# A nanobody against a SprT-like protein

Our target was a SprT-like domain-containing protein from a Candidatus Acetothermia bacterium, possibly just one domain of it. The site was a largely helical surface bordered by loops, mixing acidic side chains with hydrophobic ones.

The target: MPHRRKRLRWIKIGLARYELRWTIEGLRDGEEDGLFDPVGGTIKLHPELRDQPAEAFYVLVHELLHALIYTYGPRMSEAREEDLVTRWAMPLAEALVESGLVNLKEIKL

The starting nanobody, 114 residues long: QVQLVESGGGLVQVGGSLRLSCVVSGSIFRSYIIGWYRQAPGKRREMVADIIGEDVAVYAGSVKGRFTISRDNAKKTSYLQMNNVKPEDTGVYYCRLVSPGRYWGQGTQVTVSS

The predicted pose of the binder on its target:
């Protein structure tokens, strides 16, 4: 019997829907744990993170920040965007988990 | 360029304690989750502990209550305090940084003897 569990299959941002996928497709081997792919309509997480909810959640927050910038701006260079997202992802993830608003043991990814 | 160096491994008696350190050189240490993993011979590498920011720690069930992860952002260092060690804690311990990349240290051996 296949494992049945409630989990998020896609994330709506603005008018777009992004499938959350566990895949290495399009990830640079040895360099990336996640990717926001607006053309393919996906947010990708490295499959090794399936059993690492803290790491998976942090990577998801990182990619969601890219999706927000893509949808709402402002426009910026790729280097500037990555710097900003990297600086914000950790404190945002920490605030959500530390406050109890996100429970890592109950998160469905 | 980012490099991670683990230290503090060695021989420890069952029931004893050991503290591992992971020093990170290069970029923005505070922006990362720090994870500790271990690998025994012939076994898959397994997560031991992750720390988000300063205070949010997650542990594997097998080490909860015995191990404590911490970080010191000023020293760009994570610590894994191992208390009440057991033979199954024997293995090579690795630290890693999560996002923007997949960075691992070289590992430090911990051997628990009776």
């Amino acid at each position: 019997m296949p494992h049945r569990r409630k989990r998020l299959r896609w994330i709506k941002i603005g008018l777009a829907r992004y499938e959350l996928r566990w895949t290495i497709e399009g990830l640079r081997d040895g360099e990336e744990d996640g990717l926001f792919d607006p053309v393919g309509g996906t947010i990708k997480l490295h499959p090794e993170l399936r059993d690492q909810p803290a790491e998976a959640f942090y990577v998801l927050v990182h990619e969601l920040l890219h999706a927000l910038i893509y949808t709402y701006g402002p426009r910026m260079s790729e280097a500037r965007e990555e710097d900003l997202v990297t600086r914000w992802a950790m404190p945002l993830a920490e605030a959500l988990v530390e406050s109890g608003l996100v429970n890592l043991k109950e998160i469905k990814l | 360029q980012v490099q991670l160096v683990e230290s503090g491994g060695g021989l420890v008696q069952v029931g004893g304690s050991l503290r591992l350190s992971c020093v990170v050189s290069g970029s923005i240490f505070r922006s990362y989750i720090i994870g500790w993993y271990r690998q025994a011979p012939g076994k898959r590498r397994e997560m031991v502990a992750d720390i988000i920011g300063e205070d949010v720690a997650v542990y594997a069930g097998s080490v909860k209550g015995r191990f404590t992860i911490s970080r010191d952002n000023a020293k760009k260092t994570s610590y894994l305090q191992m208390n009440n060690v057991k033979p199954e804690d024997t293995g090579v311990y690795y630290c890693r940084l999560v996002s923007p990349g997949r960075y691992w240290g070289q590992g430090t051996q911990v051997t628990v003897s009776s």

Every structure and binding effect here was computed, not measured. Numbering runs sequentially along each chain, with no antibody scheme. Each variant carried one substitution in the binder and was compared with the current lead, initially the starting design.

## CDR3 and the acidic loop

Let's begin with S99→D. The serine made a backbone hydrogen bond to target D33 and rested against target Y58. The thing to know about this substitution is that it weakened the predicted interaction. No reliable pose emerged, perhaps because it added negative charge beside an aspartate.

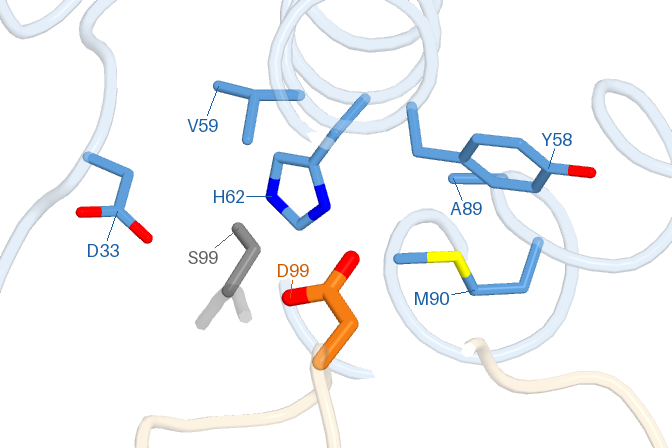
S99→D near target D33 and Y58, with the old side chain gray, the new one orange and target residues blue. Each close-up shows one of several predicted models, with close polar atoms joined by dashes; the discussion ignores those that don't recur across predictions.

Next came R102→G. The arginine lay along target G30 through D33 and H46, forming salt bridges with D33 and E48. With glycine there, binding was likely to be poorer. The complex could not be placed with confidence, plausibly because both the charge and the long side chain were gone.

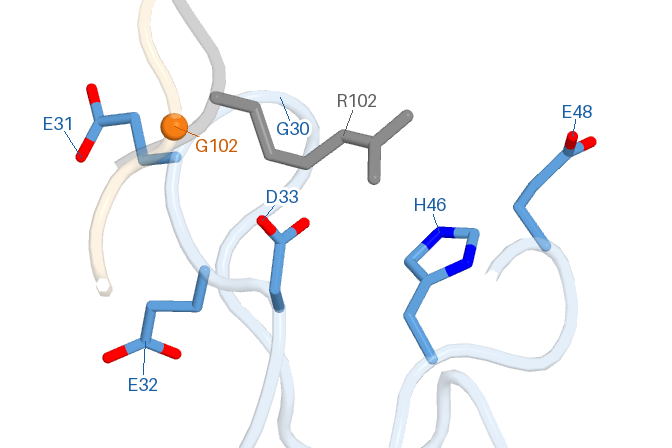
R102→G beside target G30 through D33, H46 and E48.

V98→L enlarged a valine that leaned on target E55. This variant was predicted to associate less readily than the current lead. Its pose was uncertain, so crowding is only a guess.

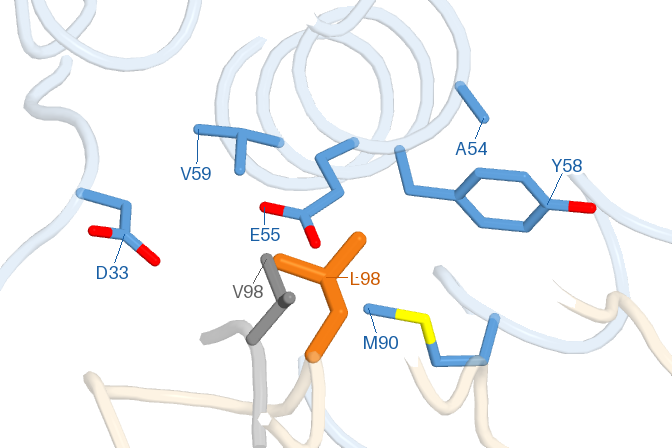
V98→L near target E55, Y58 and V59.

## The helical face and its borders

Now consider I33→L, in CDR1, where isoleucine touched target E55, Y58 and M90. This substitution greatly strengthened the predicted interaction, and the variant became the current lead. Leucine kept E55 and Y58 but traded M90 for A54, while binder Y32 gained target T86 and binder I52 gained target A93. Moving the branch one carbon outward may have let the surrounding loops seat better.

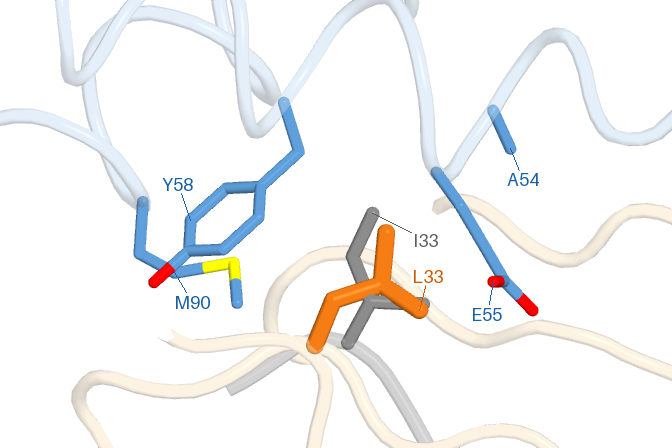
I33→L among target A54, E55, Y58 and M90.

V98→L returned on this new background, where the valine met both target E55 and Y58. With leucine, binding was expected to be far poorer, and again no dependable pose appeared. Together, the two results suggested a space suited to a compact side chain.

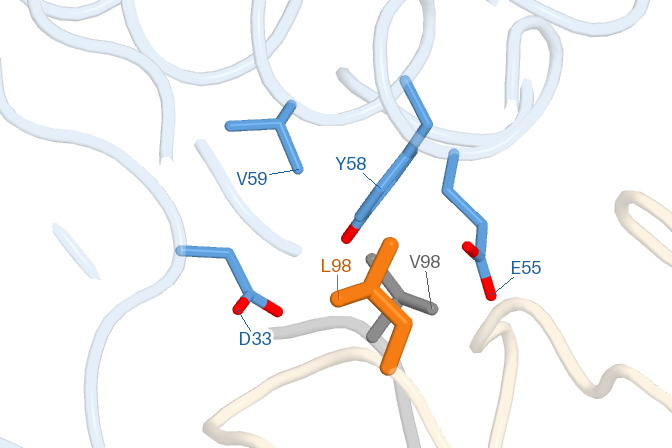
V98→L with target D33, E55, Y58 and V59.

R30→Y replaced a CDR1 arginine that sat near a like charge, target R87. The variant was predicted to associate far less readily and had no trustworthy pose. The contacts didn't explain this, since removing a repulsion might have been expected to help.

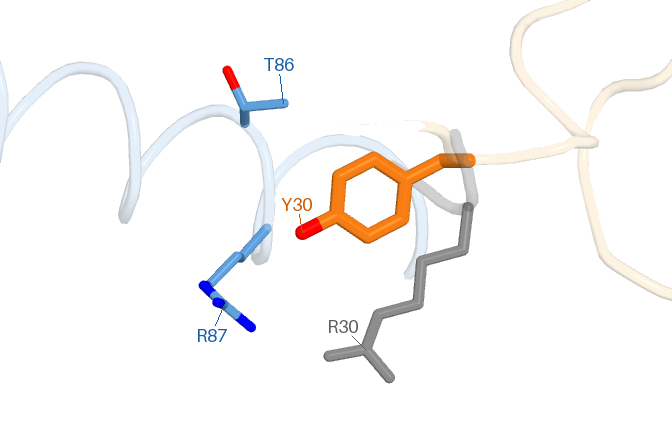
R30→Y beside target T86 and R87.

In CDR2, V58→A trimmed a valine that only grazed target A54 and L104. The modelled interaction weakened sharply, with no settled pose. Such light contacts hardly accounted for that, although the valine may have supported neighboring binder residues.

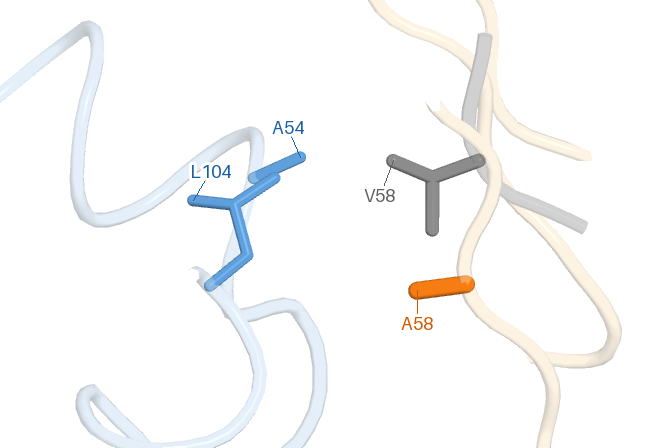
V58→A near target A54 and L104.

D50→K reversed the charge of an aspartate lying against target A54 and the similarly charged E55. With lysine, binding was likely to be much poorer. No convincing complex formed in the prediction, so the longer side chain may have lacked room, however attractive its charge.

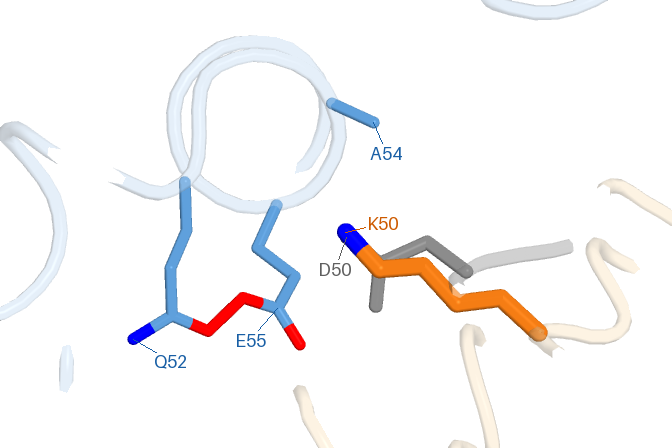
D50→K with target Q52, A54 and E55.

G53→D added a side chain where glycine brushed target M90 and E94. This variant was expected to associate far less readily, and its placement was unresolved. Aspartate may have crowded the loop or constrained its backbone, besides bringing negative charge toward E94.

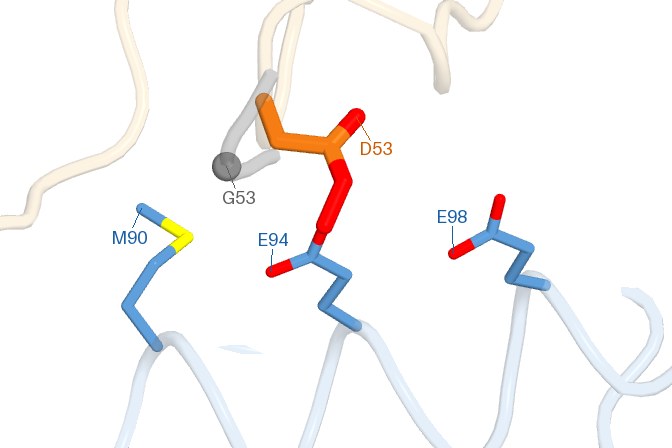
G53→D near target M90, E94 and E98.

## Back to the acidic loop

R102→M revisited the CDR3 arginine, which retained its earlier contacts and now also shared a backbone-to-backbone hydrogen bond with target E31. The substitution greatly weakened the predicted interaction, leaving no reliable pose. Methionine offers length without charge, so this result and the glycine one pointed to the salt bridges as important.

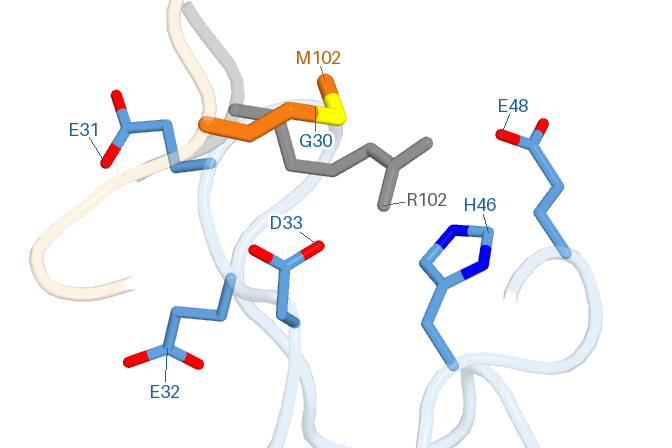
R102→M, laid onto the earlier design's pose, beside target G30 through D33, H46 and E48.

## CDR1 near the target's T86

Take S31→D. The serine touched target T86 and made a backbone hydrogen bond to target Y58. With aspartate, binding was likely to be better, and this variant became the current lead. It kept both contacts and reached target R87, while binder R30 no longer sat close to that arginine. An acid plausibly suited this positive spot, though no salt bridge was evident.

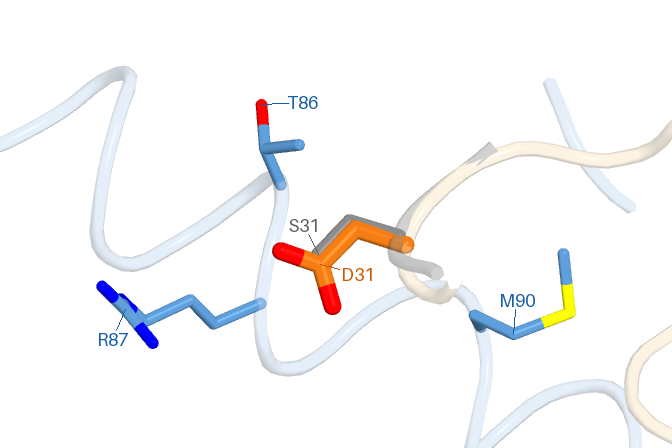
S31→D near target T86, R87 and M90.

Next door, Y32→I changed a tyrosine resting on target T86. The variant was predicted to associate far less readily and could not be positioned confidently. A branched hydrophobic group apparently could not stand in for the broad ring.

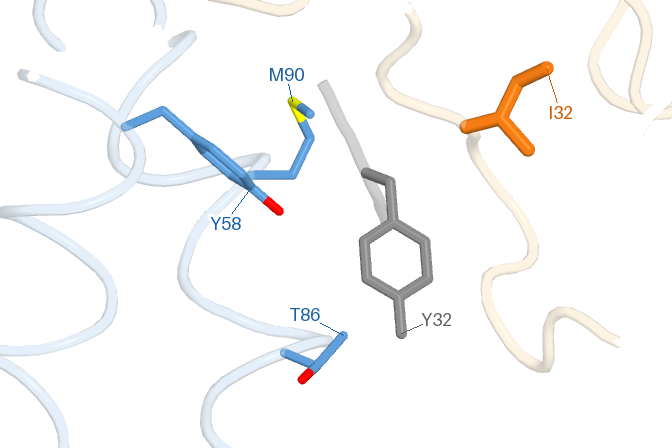
Y32→I, laid onto the earlier design's pose, with target Y58, T86 and M90.

Y32→D put a small acid in place of that same T86 contact. It too severely weakened the predicted interaction and left the pose in doubt. Both replacements removed the ring, which may have shaped CDR1 as well as touching the target.

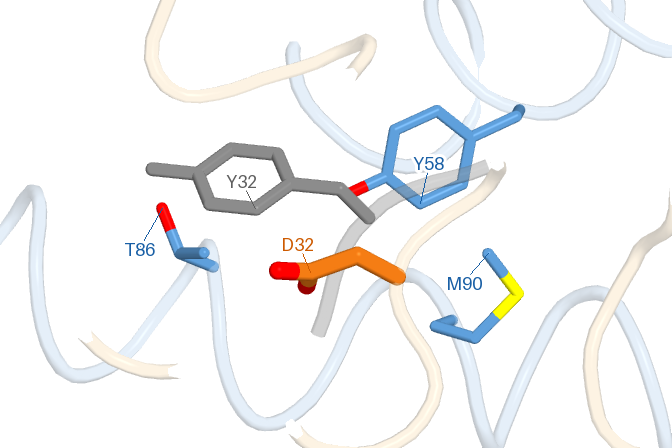
Y32→D with target Y58, T86 and M90.

## The CDR2 and CDR3 contacts

S99→D came around again, with serine still bonded through the backbone to target D33 and touching target Y58. This time binding was expected to be comparable, and the current lead stayed. Aspartate kept the hydrogen bond but lost Y58 and approached the negative charges of target D33 and E63. Binder P100 lost target E82, and binder R102 lost its backbone bond to target E31. The improved background may have absorbed a cost that the starting design could not.

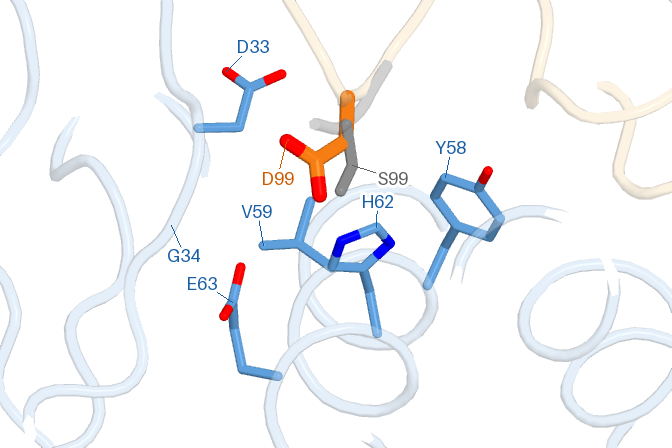
S99→D near target D33, Y58, H62 and E63.

I52→F enlarged a CDR2 residue nestled among target A54, M90, A93 and E94. The variant was predicted to associate more readily and became the current lead. Phenylalanine kept all four contacts and added target V97 and L104. Binder G53 and V56 gained backbone hydrogen bonds to target E94, which binder E54 now also pressed against, although binder V56 lost target V97 and binder P100 lost target E82. The ring probably filled this largely hydrophobic patch more completely.

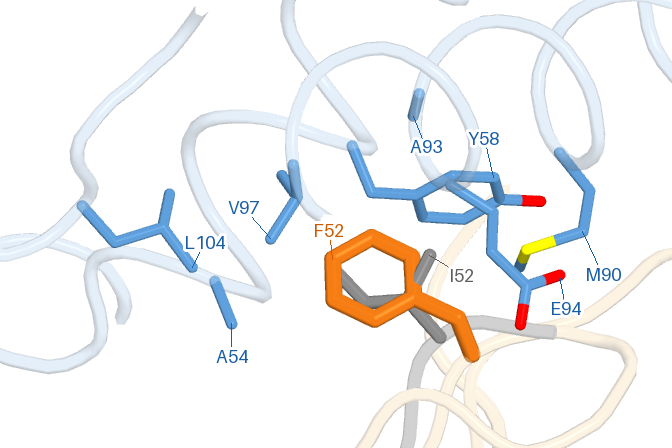
I52→F among target A54, M90, A93, E94, V97 and L104.

P100→L altered a CDR3 proline that only skimmed target E31 through D33 and E82. The predicted interaction was essentially unchanged, and the substitution was not kept. Leucine found no steady contact, and binder R102 stopped packing against target D33. Position 100 seemed to contribute little directly.

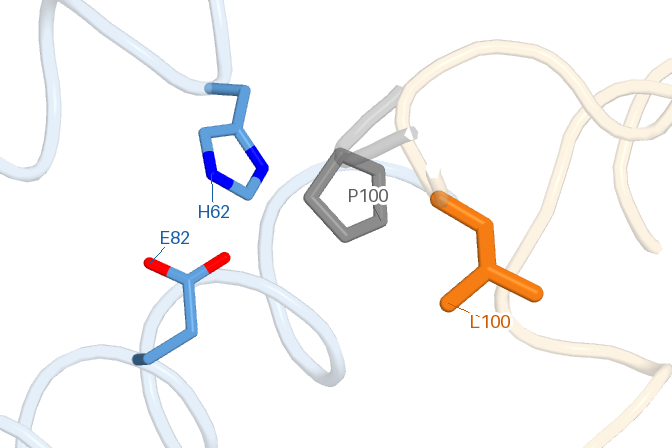
P100→L with target H62 and E82.

G53→S changed the glycine that now made a backbone hydrogen bond to target E94. With serine, binding was likely to be poorer. It kept that bond and added another to E94, but binder E54 lost its own backbone bond there. Binder L33 also lost target A54, and binder F52 lost target L104. As with aspartate, adding a side chain may have disturbed the loop's fit.

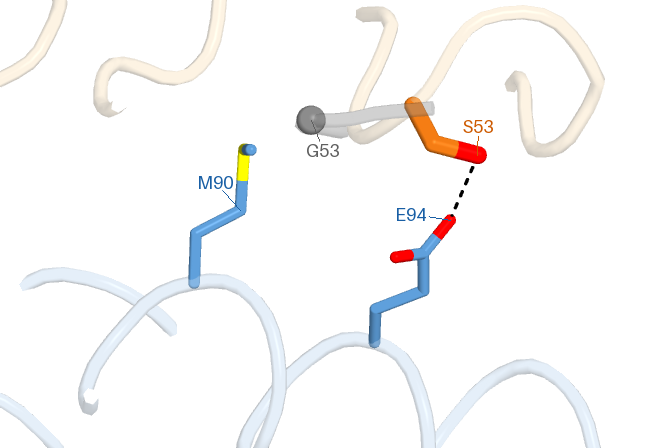
G53→S beside target M90 and E94.

G101→L added bulk where a CDR3 glycine lightly met target E31 and D33. This variant was expected to associate about as readily as the current lead, which stayed. Leucine merely brushed target E31 through D33, an acidic stretch that presumably offered it little.

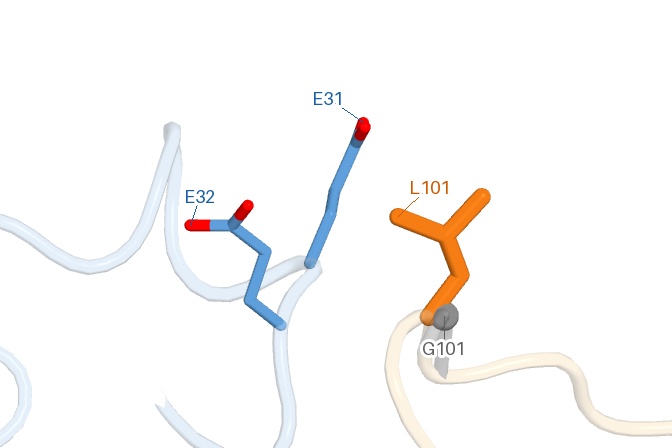
G101→L near target E31 and E32.

D50→S shortened and neutralized the aspartate against target A54 and E55. It left the predicted interaction about the same and was not carried forward. Serine replaced the like-charge approach with a hydrogen bond to E55, but binder R96 lost its salt bridge to that residue and binder M47 lost target Q52. Those changes may have cancelled out. Given the lysine result, size seemed to matter more here than negative charge.

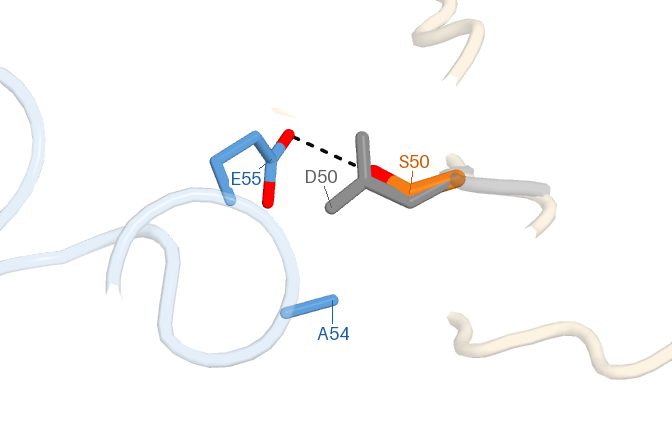
D50→S beside target A54 and E55.

## What this surface wants

The best design overall combined I33→L, S31→D and I52→F. It was predicted to bind far better than the starting nanobody, with a confidently modelled interface.

Its sequence: QVQLVESGGGLVQVGGSLRLSCVVSGSIFRDYLIGWYRQAPGKRREMVADIFGEDVAVYAGSVKGRFTISRDNAKKTSYLQMNNVKPEDTGVYYCRLVSPGRYWGQGTQVTVSS

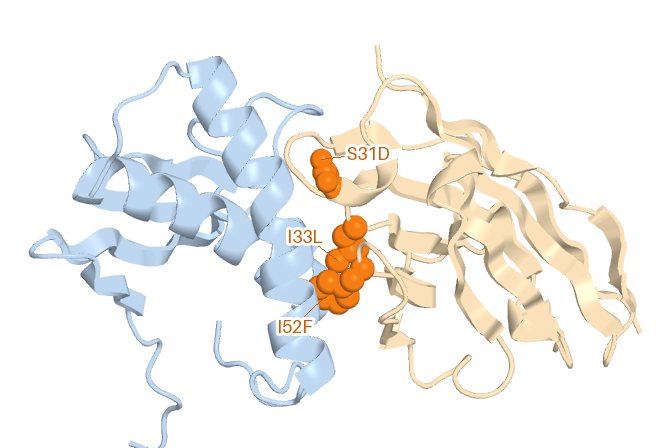
The whole final complex, with the target pale blue, the binder pale orange and side chains that differ from the start as orange spheres.

So what should you take away? On the helical face, the predictions favored well-fitted hydrophobic side chains: leucine at binder position 33 against target A54, E55 and Y58, and phenylalanine at 52 reaching target V97 and L104. They favored keeping the binder's valines at 58 and 98, and glycine at 53, where the CDR2 backbone bonded to target E94. In CDR1, they preferred aspartate at 31 near target R87, tyrosine at 32 against target T86 and, for unclear reasons, arginine at 30.

At the acidic loop, the predictions favored binder R102, paired with target D33 and E48. Binder R96 bridged target D33 and E55, and binder Y37 hydrogen-bonded to E55, though neither was varied. Binder position 50 accepted a small polar residue, while 100 and 101 tolerated leucine without gain.

The predictions argued against removing the binder's charge at 102 or ring at 32, adding bulk at 53 or 98, and placing lysine at 50. Aspartate at 99 was at best neutral. Charge pairing appeared useful on this target where the side chain also fitted.